# Mutating a minibinder against a Rieske domain-containing protein

The surface this binder covers belongs to a Rieske domain-containing protein from Pseudomonadota. Its strands present aromatic and aliphatic side chains, along with charged residues and backbone groups available for hydrogen bonding.

Target sequence: MSEPQRLKPVFPQDPKWPGEGSSRVPFWAYTREDLYKRELERLFYANHWCYVGLEAEIPNPGDFKRTVIGERSVIMVRDPDGGINVVENVCAHCGMRFCRERHGNAKDFFCPYHQWNYSLKGDLQGVPFRRGVKQDGKVNGGMPKDFKLEEHGLTKLKVAARGGAVFASFDHDVEPFEDCACTTAR

Starting sequence of the 94-residue minibinder: DRLRRLHRRLARALTRAIDEVVAADDPADVDAARRRLLRELRAIDRELRRGGYSRREVVDAGFDVLVSLAREHGRRHERAIQSLFNVFLWLRRQ

Here is the predicted structure of the unmutated complex.
Amino acid sequence: MSEPQRLKPVFPQDPKWPGEGSSRVPFWAYTREDLYKRELERLFYANHWCYVGLEAEIPNPGDFKRTVIGERSVIMVRDPDGGINVVENVCAHCGMRFCRERHGNAKDFFCPYHQWNYSLKGDLQGVPFRRGVKQDGKVNGGMPKDFKLEEHGLTKLKVAARGGAVFASFDHDVEPFEDCACTTAR
Amino acid sequence: DRLRRLHRRLARALTRAIDEVVAADDPADVDAARRRLLRELRAIDRELRRGGYSRREVVDAGFDVLVSLAREHGRRHERAIQSLFNVFLWLRRQ
């Protein structure tokens, strides 16, 4: 008689759409796909708060944790002023994910592709060769003269904390966290 | 003291839900665990309301329990804990 098989979690770390992975799509994907699409549209991206971690995971200034909301990668970080920021892990310039570590400590966020630098609040604070490179009396490259750093920050999420847990929302019009726990029964 | 009883009841229900999700072999078992949790949370809510607890008190205790479970499990079961927070927040809005 075979021993009972040790059960494994069926939660993938990052959910994937059917057909993107192995040719052996699990039976649950059929029903889970429909529920998953509703969760993405209703519970992860619009008018809802999602758990992203504990304050105790980022106790010191510059501590960060990378996690997900639905399929979107986000970074929870302790600001030097003691606050908690949550930003999307997508460079405003190239659209690539720039943070690869699951956790760490940083003074800023740096995109390795074109060296755009962001504060821990997600504000763009540095670009290389902003004014271009002078060659043969001409300025090559650079940003447009009317380029404004403040217009090109990371996507910032709304943040709430309660009882040491941190929640975030992509929807800045989300109801306040206390009201999100609506008292209205059906 | 009555709040301690509420916390213990919710701790048992939520810990069972984590254990069932962690032990699940396939998504149908995960879905079944979620449905059992929802039924149990609704039964607990109804039972505790008769004892004079408000829905706000039940949800607040549930959040405290989930935070405690998150601290106990660390990152090991983060997606399961995230899912429980999402289910619990959804249930509260119903």

The binder initially engages through helices 3 and 4 and the loop between them. All structures and binding outcomes here are computational predictions, with no experimental measurement behind them. Every mutation is in the binder, and each candidate is built on the running best, initially the starting design.

## Candidate 1: Glu60

With glutamate in place of Asp60, predicted binding is on par with that of the running best. In helix 3, Asp60 forms a salt bridge with target Arg162. The pose shifts, and the longer glutamate instead rests against target Cys182 and Thr183, apparently an even trade. Asp60 stays.

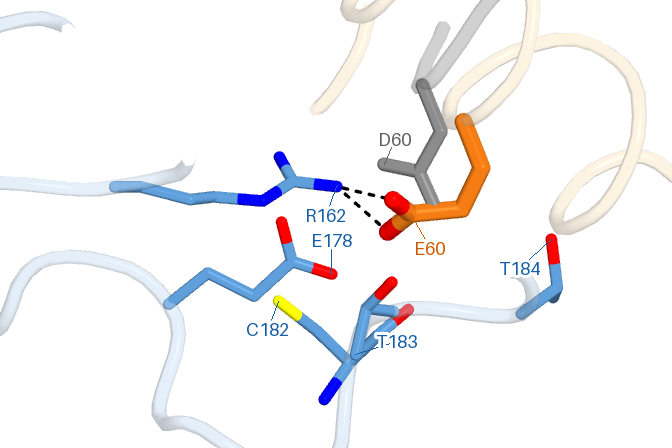
Glutamate in place of Asp60, with the old side chain gray, the new one orange, and target residues including Arg162, Cys182 and Thr183 blue. These views use one predicted model apiece and draw its polar contacts as dashes; the text goes by what most predictions agree on, which may be fewer bonds.

## Candidate 2: Val71, Lys78 and Phe79

Putting valine in place of Arg71, lysine in place of Glu78 and phenylalanine in place of Arg79 badly hurts predicted binding. The arginines originally lie against target Leu54 and Val68, while Glu78 pairs with target Lys65. No reliable pose emerges for this candidate. Repulsion between the new lysine and target Lys65 is plausible, but no mutation can be singled out.

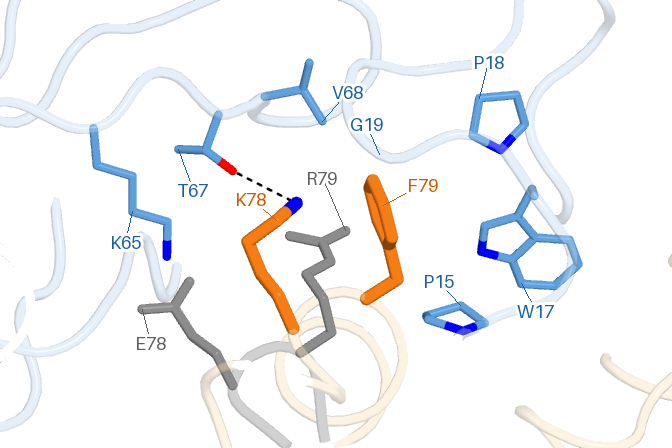
Phenylalanine in place of Arg79 and lysine in place of Glu78, with target Lys65, Thr67 and Val68.

## Candidate 3: Ile85, Met86 and Lys94

It seems that isoleucine in place of Phe85, methionine in place of Asn86 and lysine in place of Gln94 are together highly unfavorable to computed binding. Phe85, in helix 4, nestles against target Tyr51 and Phe167, whereas the other two residues make little contact. Losing the ring may be the problem, though the new pose is too uncertain to interpret.

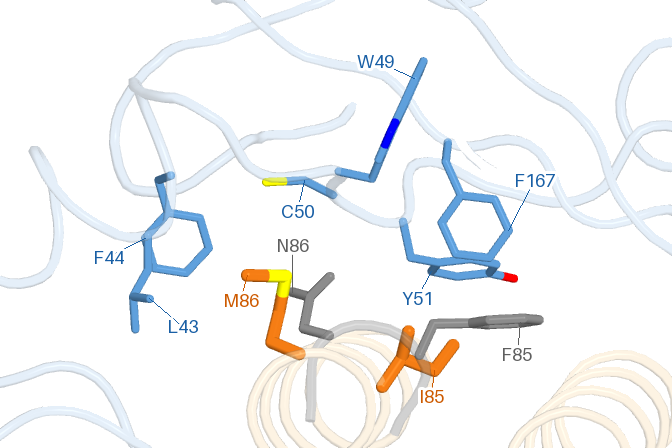
Methionine in place of Asn86 and isoleucine in place of Phe85, with target Phe44, Tyr51 and Phe167.

## Candidate 4: Glu23, His75 and Gln78

With glutamate in place of Ala23, histidine in place of Arg75 and glutamine in place of Glu78, modelled binding roughly matches the running best. Position 23 stays off the interface, and His75 gives up a salt bridge to target Glu57. Neutral Gln78 avoids repelling that same acid and hydrogen bonds to target Val52, Lys65 and Thr67. Binder helix 2 also gains contacts, so gains may offset losses. The starting design stays.

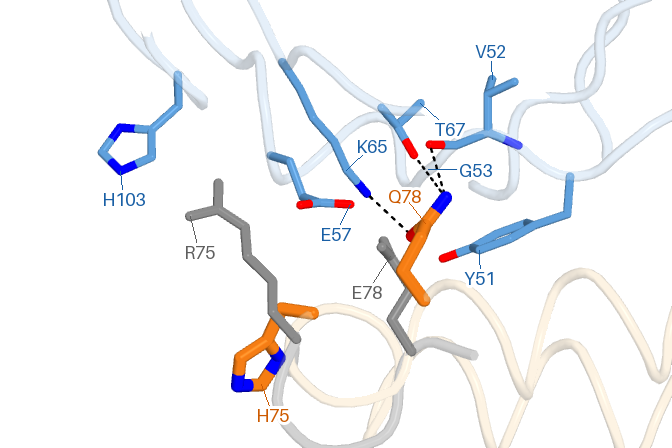
Glutamine in place of Glu78 and histidine in place of Arg75, with target Glu57, Lys65, Thr67 and His103.

## Candidate 5: Met22, Phe59 and Asp78

Putting methionine in place of Val22, phenylalanine in place of Val59 and aspartate in place of Glu78 helps predicted binding. Met22 has no lasting contact, Phe59 only grazes target Cys180, and Asp78 keeps glutamate's links to target Lys65 and Thr67. The pose shifts, and these contacts do not explain the gain. All three mutations enter the running best.

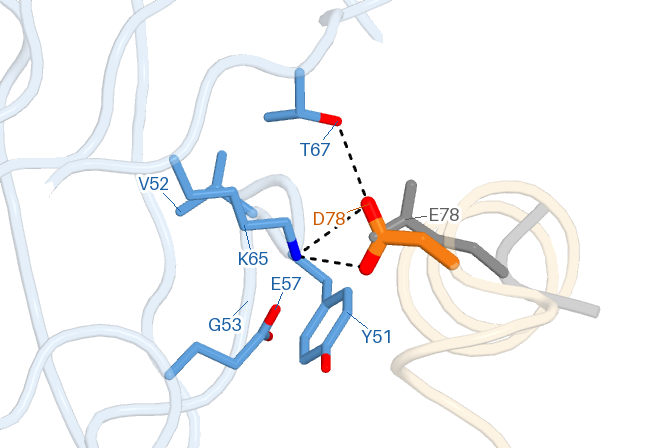
Aspartate in place of Glu78, with target Glu57, Lys65 and Thr67.

## Candidate 6: Arg38, Tyr56 and Leu59

Arginine in place of Leu38, tyrosine in place of Arg56 and leucine in place of Phe59 appear unfavorable to modelled binding. Arg38 newly brushes target Leu43, position 56 remains out of contact, and Leu59 loses the faint touch on target Cys180. Such small differences leave the decline unexplained.

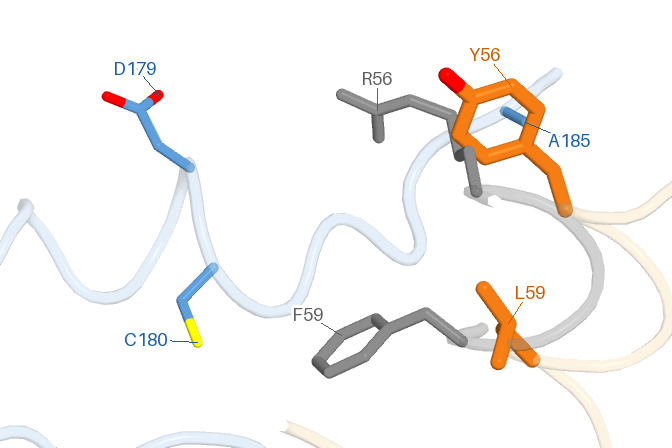
Tyrosine in place of Arg56 and leucine in place of Phe59, with target Asp179, Cys180 and Ala185.

## Candidate 7: Pro78, His82 and Ser89

With proline in place of Asp78, histidine in place of Gln82 and serine in place of Leu89, predicted binding is far worse than that of the running best. Pro78 loses the salt bridge to target Lys65. His82 keeps a hydrogen bond to the target backbone at Tyr51, but not at Val68. Small, polar Ser89 gives up leucine's packing against target Trp49, Phe167 and Phe177. Any of these losses could contribute.

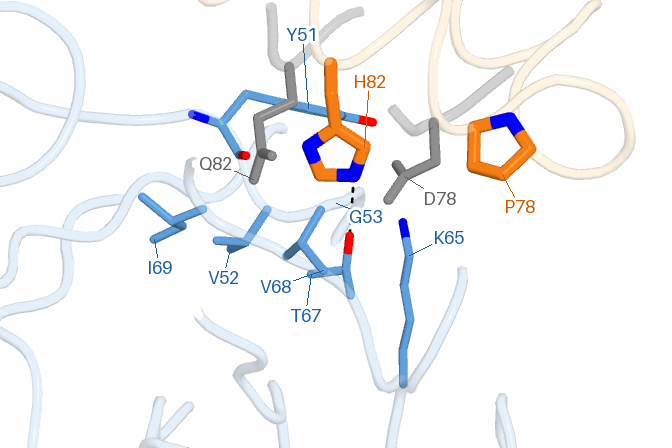
Histidine in place of Gln82 and proline in place of Asp78, with target Tyr51, Lys65, Thr67 and Val68.

## Candidate 8: Leu59

Leucine in place of Phe59, on its own, is neutral for predicted binding. The light contact with target Cys180 disappears, while binder Phe63 reaches target Cys182 in a shifted pose. This suggests that the decline in candidate 6 involves its other mutations. Phe59 stays.

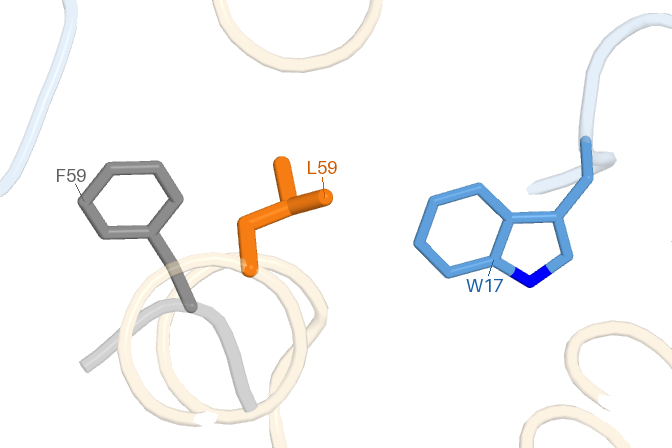
Leucine in place of Phe59, with the old binder laid onto the new pose and target Trp17 drawn.

## Candidate 9: Ile59, Ser78 and Ala81

It seems that isoleucine in place of Phe59, serine in place of Asp78 and alanine in place of Ile81 are strongly unfavorable to computed binding. The binder cannot be placed reliably. Serine lacks the charge that pairs with target Lys65, and alanine lacks the bulk that covers target Tyr51, so helix 4 may lose two supports at once.

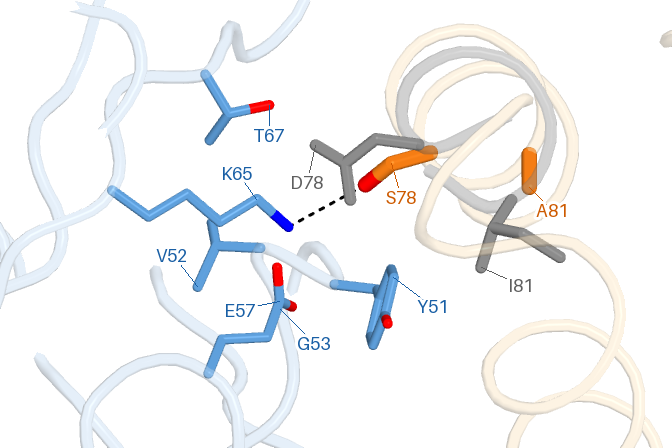
Serine in place of Asp78 and alanine in place of Ile81, with target Tyr51, Lys65 and Thr67.

## Candidate 10: Val63

With valine in place of Phe63, predicted binding is better than that of the running best. The ring contacts target Arg162, Phe167 and Phe177, of which valine retains only Arg162. However, the pose shifts, and binder Arg56 gains a salt bridge and a backbone hydrogen bond to target Glu178. The benefit may therefore be indirect. Val63 is carried forward.

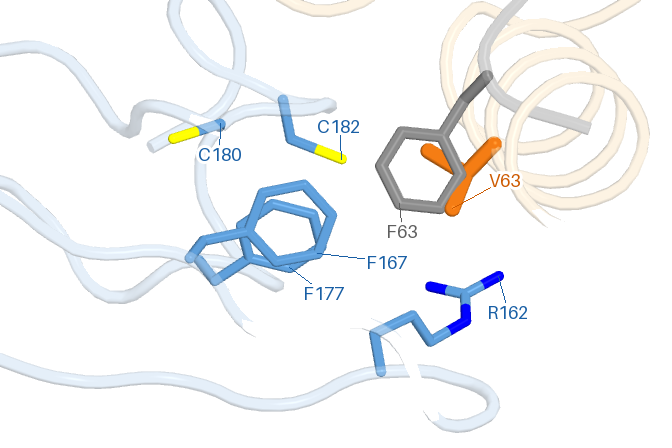
Valine in place of Phe63, with target Arg162, Phe167 and Phe177.

## Candidate 11: Glu78

Glutamate in place of Asp78 is neutral for modelled binding. Both acids pair with target Lys65 and sit near the like charge of target Glu57. Glutamate adds a hydrogen bond to target Thr67 without evident benefit, so length seems to matter little in this setting. Asp78 stays.

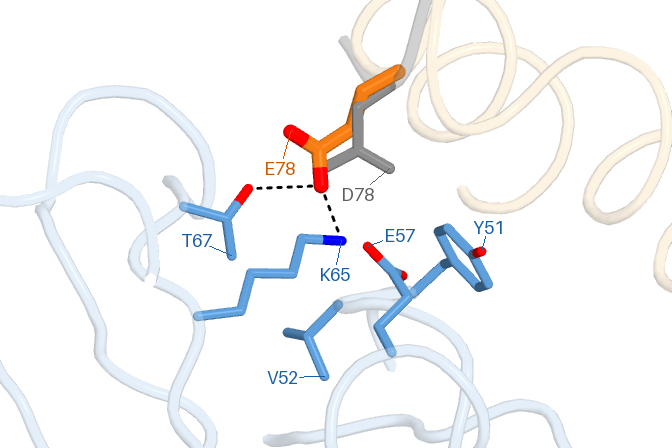
Glutamate in place of Asp78, with target Glu57, Lys65 and Thr67.

## Candidate 12: Gln56

Glutamine in place of Arg56 appears unfavorable to predicted binding. Both links to target Glu178 vanish, and glutamine merely skims target Ala181 and Cys182. In this pose, arginine's attraction to the acid probably outweighs its repulsion from target Arg162.

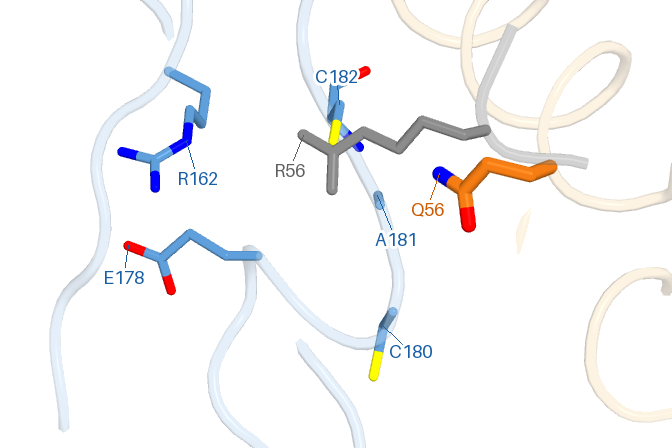
Glutamine in place of Arg56, with target Arg162, Glu178, Ala181 and Cys182.

## Candidate 13: Thr64, Met79 and Met86

With threonine in place of Asp64 and methionine in place of both Arg79 and Asn86, computed binding is far worse than that of the running best. Thr64 loses a faint contact with target Arg162, Met79 still meets target Val68, and Met86 packs more closely against target Leu43 and Phe44. The cost may lie in the shifted pose, where binder Gln82 no longer rests on target Tyr51 and binder Arg56 loses its backbone hydrogen bond.

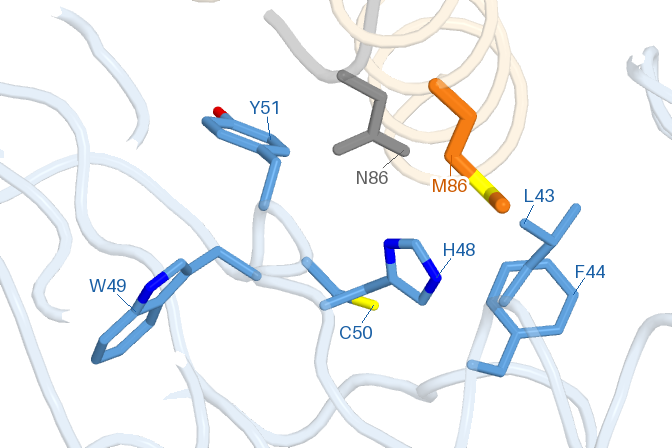
Methionine in place of Asn86, with target Leu43, Phe44 and His48.

## Candidate 14: Glu31, Asp86 and Phe90

Putting glutamate in place of Asp31, aspartate in place of Asn86 and phenylalanine in place of Trp90 is neutral for predicted binding. Glu31 loses a slight touch on target Arg32, while Asp86 settles against target Phe44 and makes a backbone hydrogen bond with target His48. Either ring at position 90 reaches target Leu43. These similar shapes seem tolerated, but none is kept.

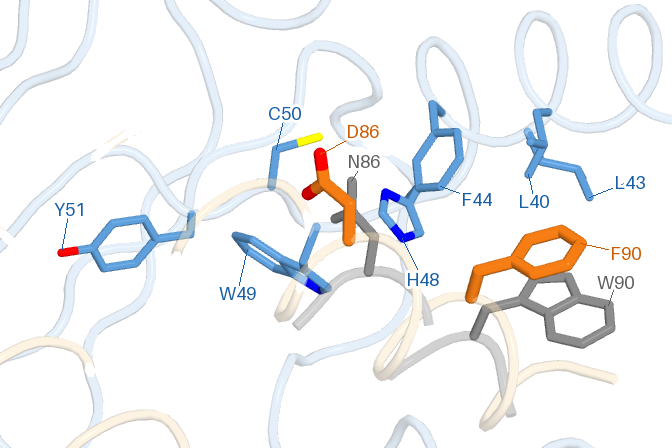
Aspartate in place of Asn86 and phenylalanine in place of Trp90, with target Leu43, Phe44 and His48.

## Candidate 15: Tyr85

It seems that tyrosine in place of Phe85 is highly unfavorable to modelled binding. The ring keeps its contact with target Phe167 but loses target Tyr51, and binder Leu89 leaves target Phe177 as the pose shifts. Only a hydroxyl is added, which suggests a snug site with little room for a polar group.

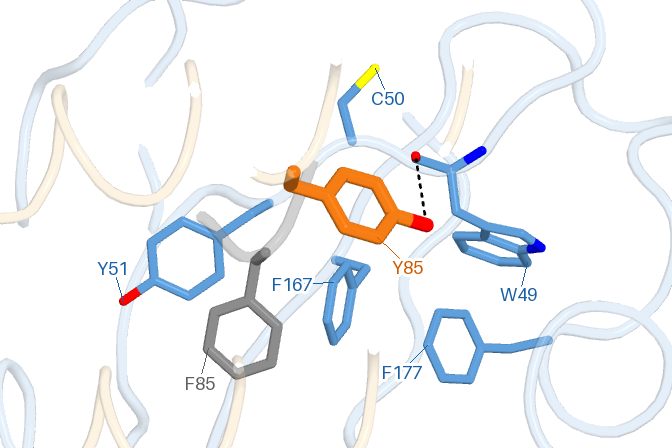
Tyrosine in place of Phe85, with target Tyr51, Phe167 and Phe177.

## Candidate 16: Gly1, Ala31 and Phe63

With glycine in place of Asp1, alanine in place of Asp31 and phenylalanine in place of Val63, predicted binding is better than that of the running best. Position 1 remains off the interface. Where Asp31 only grazes target Arg32, Ala31 sits against target Tyr36, and binder Asp26, Pro27 and Ala28 also engage that target helix. Phe63 recovers target Phe167 and Phe177, while binder Arg56 lets go of target Glu178.

A small, uncharged residue may let helix 2 approach more closely, although no candidate isolates this effect. All three mutations are carried forward.

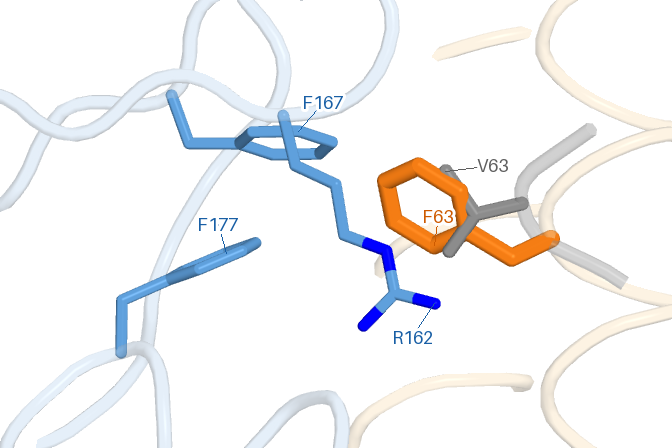
Phenylalanine in place of Val63, with target Arg162, Phe167 and Phe177.

## Candidate 17: Tyr31, Ser67 and Lys94

Putting tyrosine in place of Ala31, serine in place of Val67 and lysine in place of Gln94 hurts computed binding. Tyr31 exchanges target Tyr36 for target Phe27, Leu35 and Glu39, while Ser67 and Lys94 make only glancing contacts. Salt bridges from binder Asp29 to target Arg32 and from binder Arg93 to target Glu175 are lost, perhaps outweighing the new packing.

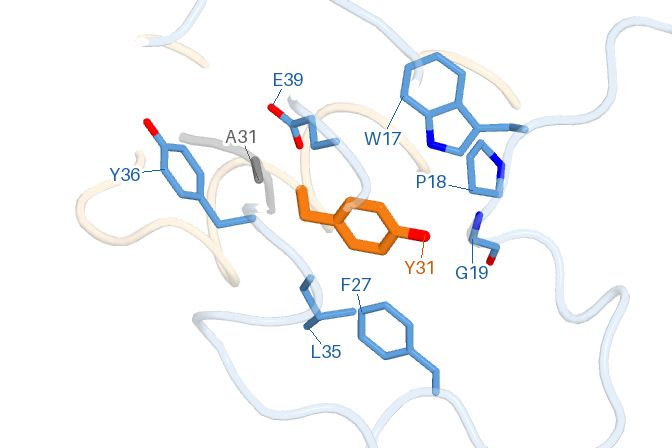
Tyrosine in place of Ala31, with target Phe27, Leu35, Tyr36 and Glu39.

## Candidate 18: Asn26, Tyr60 and His86

Asparagine in place of Asp26, tyrosine in place of Asp60 and histidine in place of Asn86 appear strongly unfavorable to predicted binding. Removing the acids breaks salt bridges to target Arg32 and Arg162, while His86 retains most of asparagine's contacts. Binder helix 2 also loses contacts with target Trp17 and Glu20. The missing charge pairs are a plausible cause.

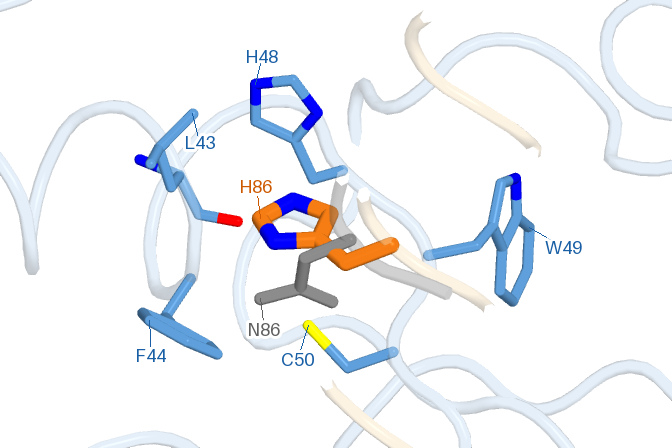
Histidine in place of Asn86, with target Leu43, Phe44 and His48.

## The overall best design

Candidate 16 is the overall best, with far better predicted binding than the start and a confidently modelled interface. It differs from the start by Gly1, Met22, Ala31, Phe59 and Asp78.

Final sequence: GRLRRLHRRLARALTRAIDEVMAADDPADVAAARRRLLRELRAIDRELRRGGYSRREVFDAGFDVLVSLAREHGRRHDRAIQSLFNVFLWLRRQ

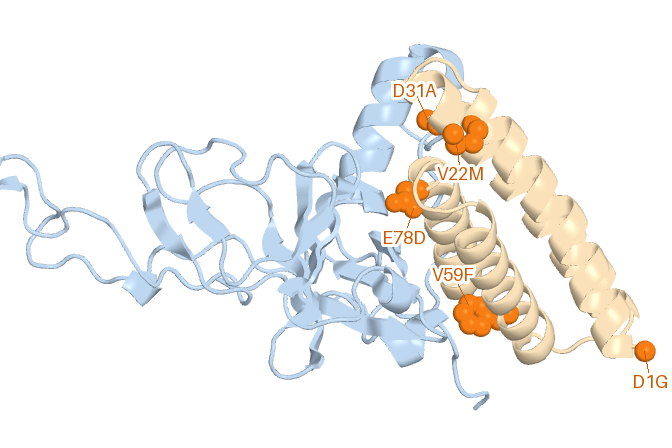
The whole final complex, with the target pale blue, the binder pale orange and side chains that differ from the start as orange spheres.

## What this target wants from a binder

The predictions favor a hydrophobic face on helix 4, where binder Ile81, Phe85 and Leu89 cover target Tyr51 and Phe167. The evidence is clearest for phenylalanine at position 85. Alongside, the amides Gln82 and Asn86 hydrogen bond to the target backbone, and binder Trp90 supplies a ring against target Leu43.

Around this core, the favored design matches charges: binder Asp26 and Asp29 meet target Arg32, binder Asp60 meets target Arg162, and binder Arg75 meets target Glu57. Position 78 takes either acid opposite target Lys65, and tolerates glutamine in one combination. Helix 2 extends the interface with small Ala31 against target Tyr36 and arginines facing target Glu20 and Glu39. Binder position 63 appears to depend on context, with valine accompanying the Arg56 salt bridge and phenylalanine giving broader packing.

The predictions argue against tyrosine at binder position 85, and against removing Arg56 while it pairs with target Glu178. Less certainly, because the mutations come in groups, they disfavor shrinking the helix 4 core, lysine or proline at position 78, methionine at 86, a bulky ring at 31, and losing the acids at 26 and 60 together.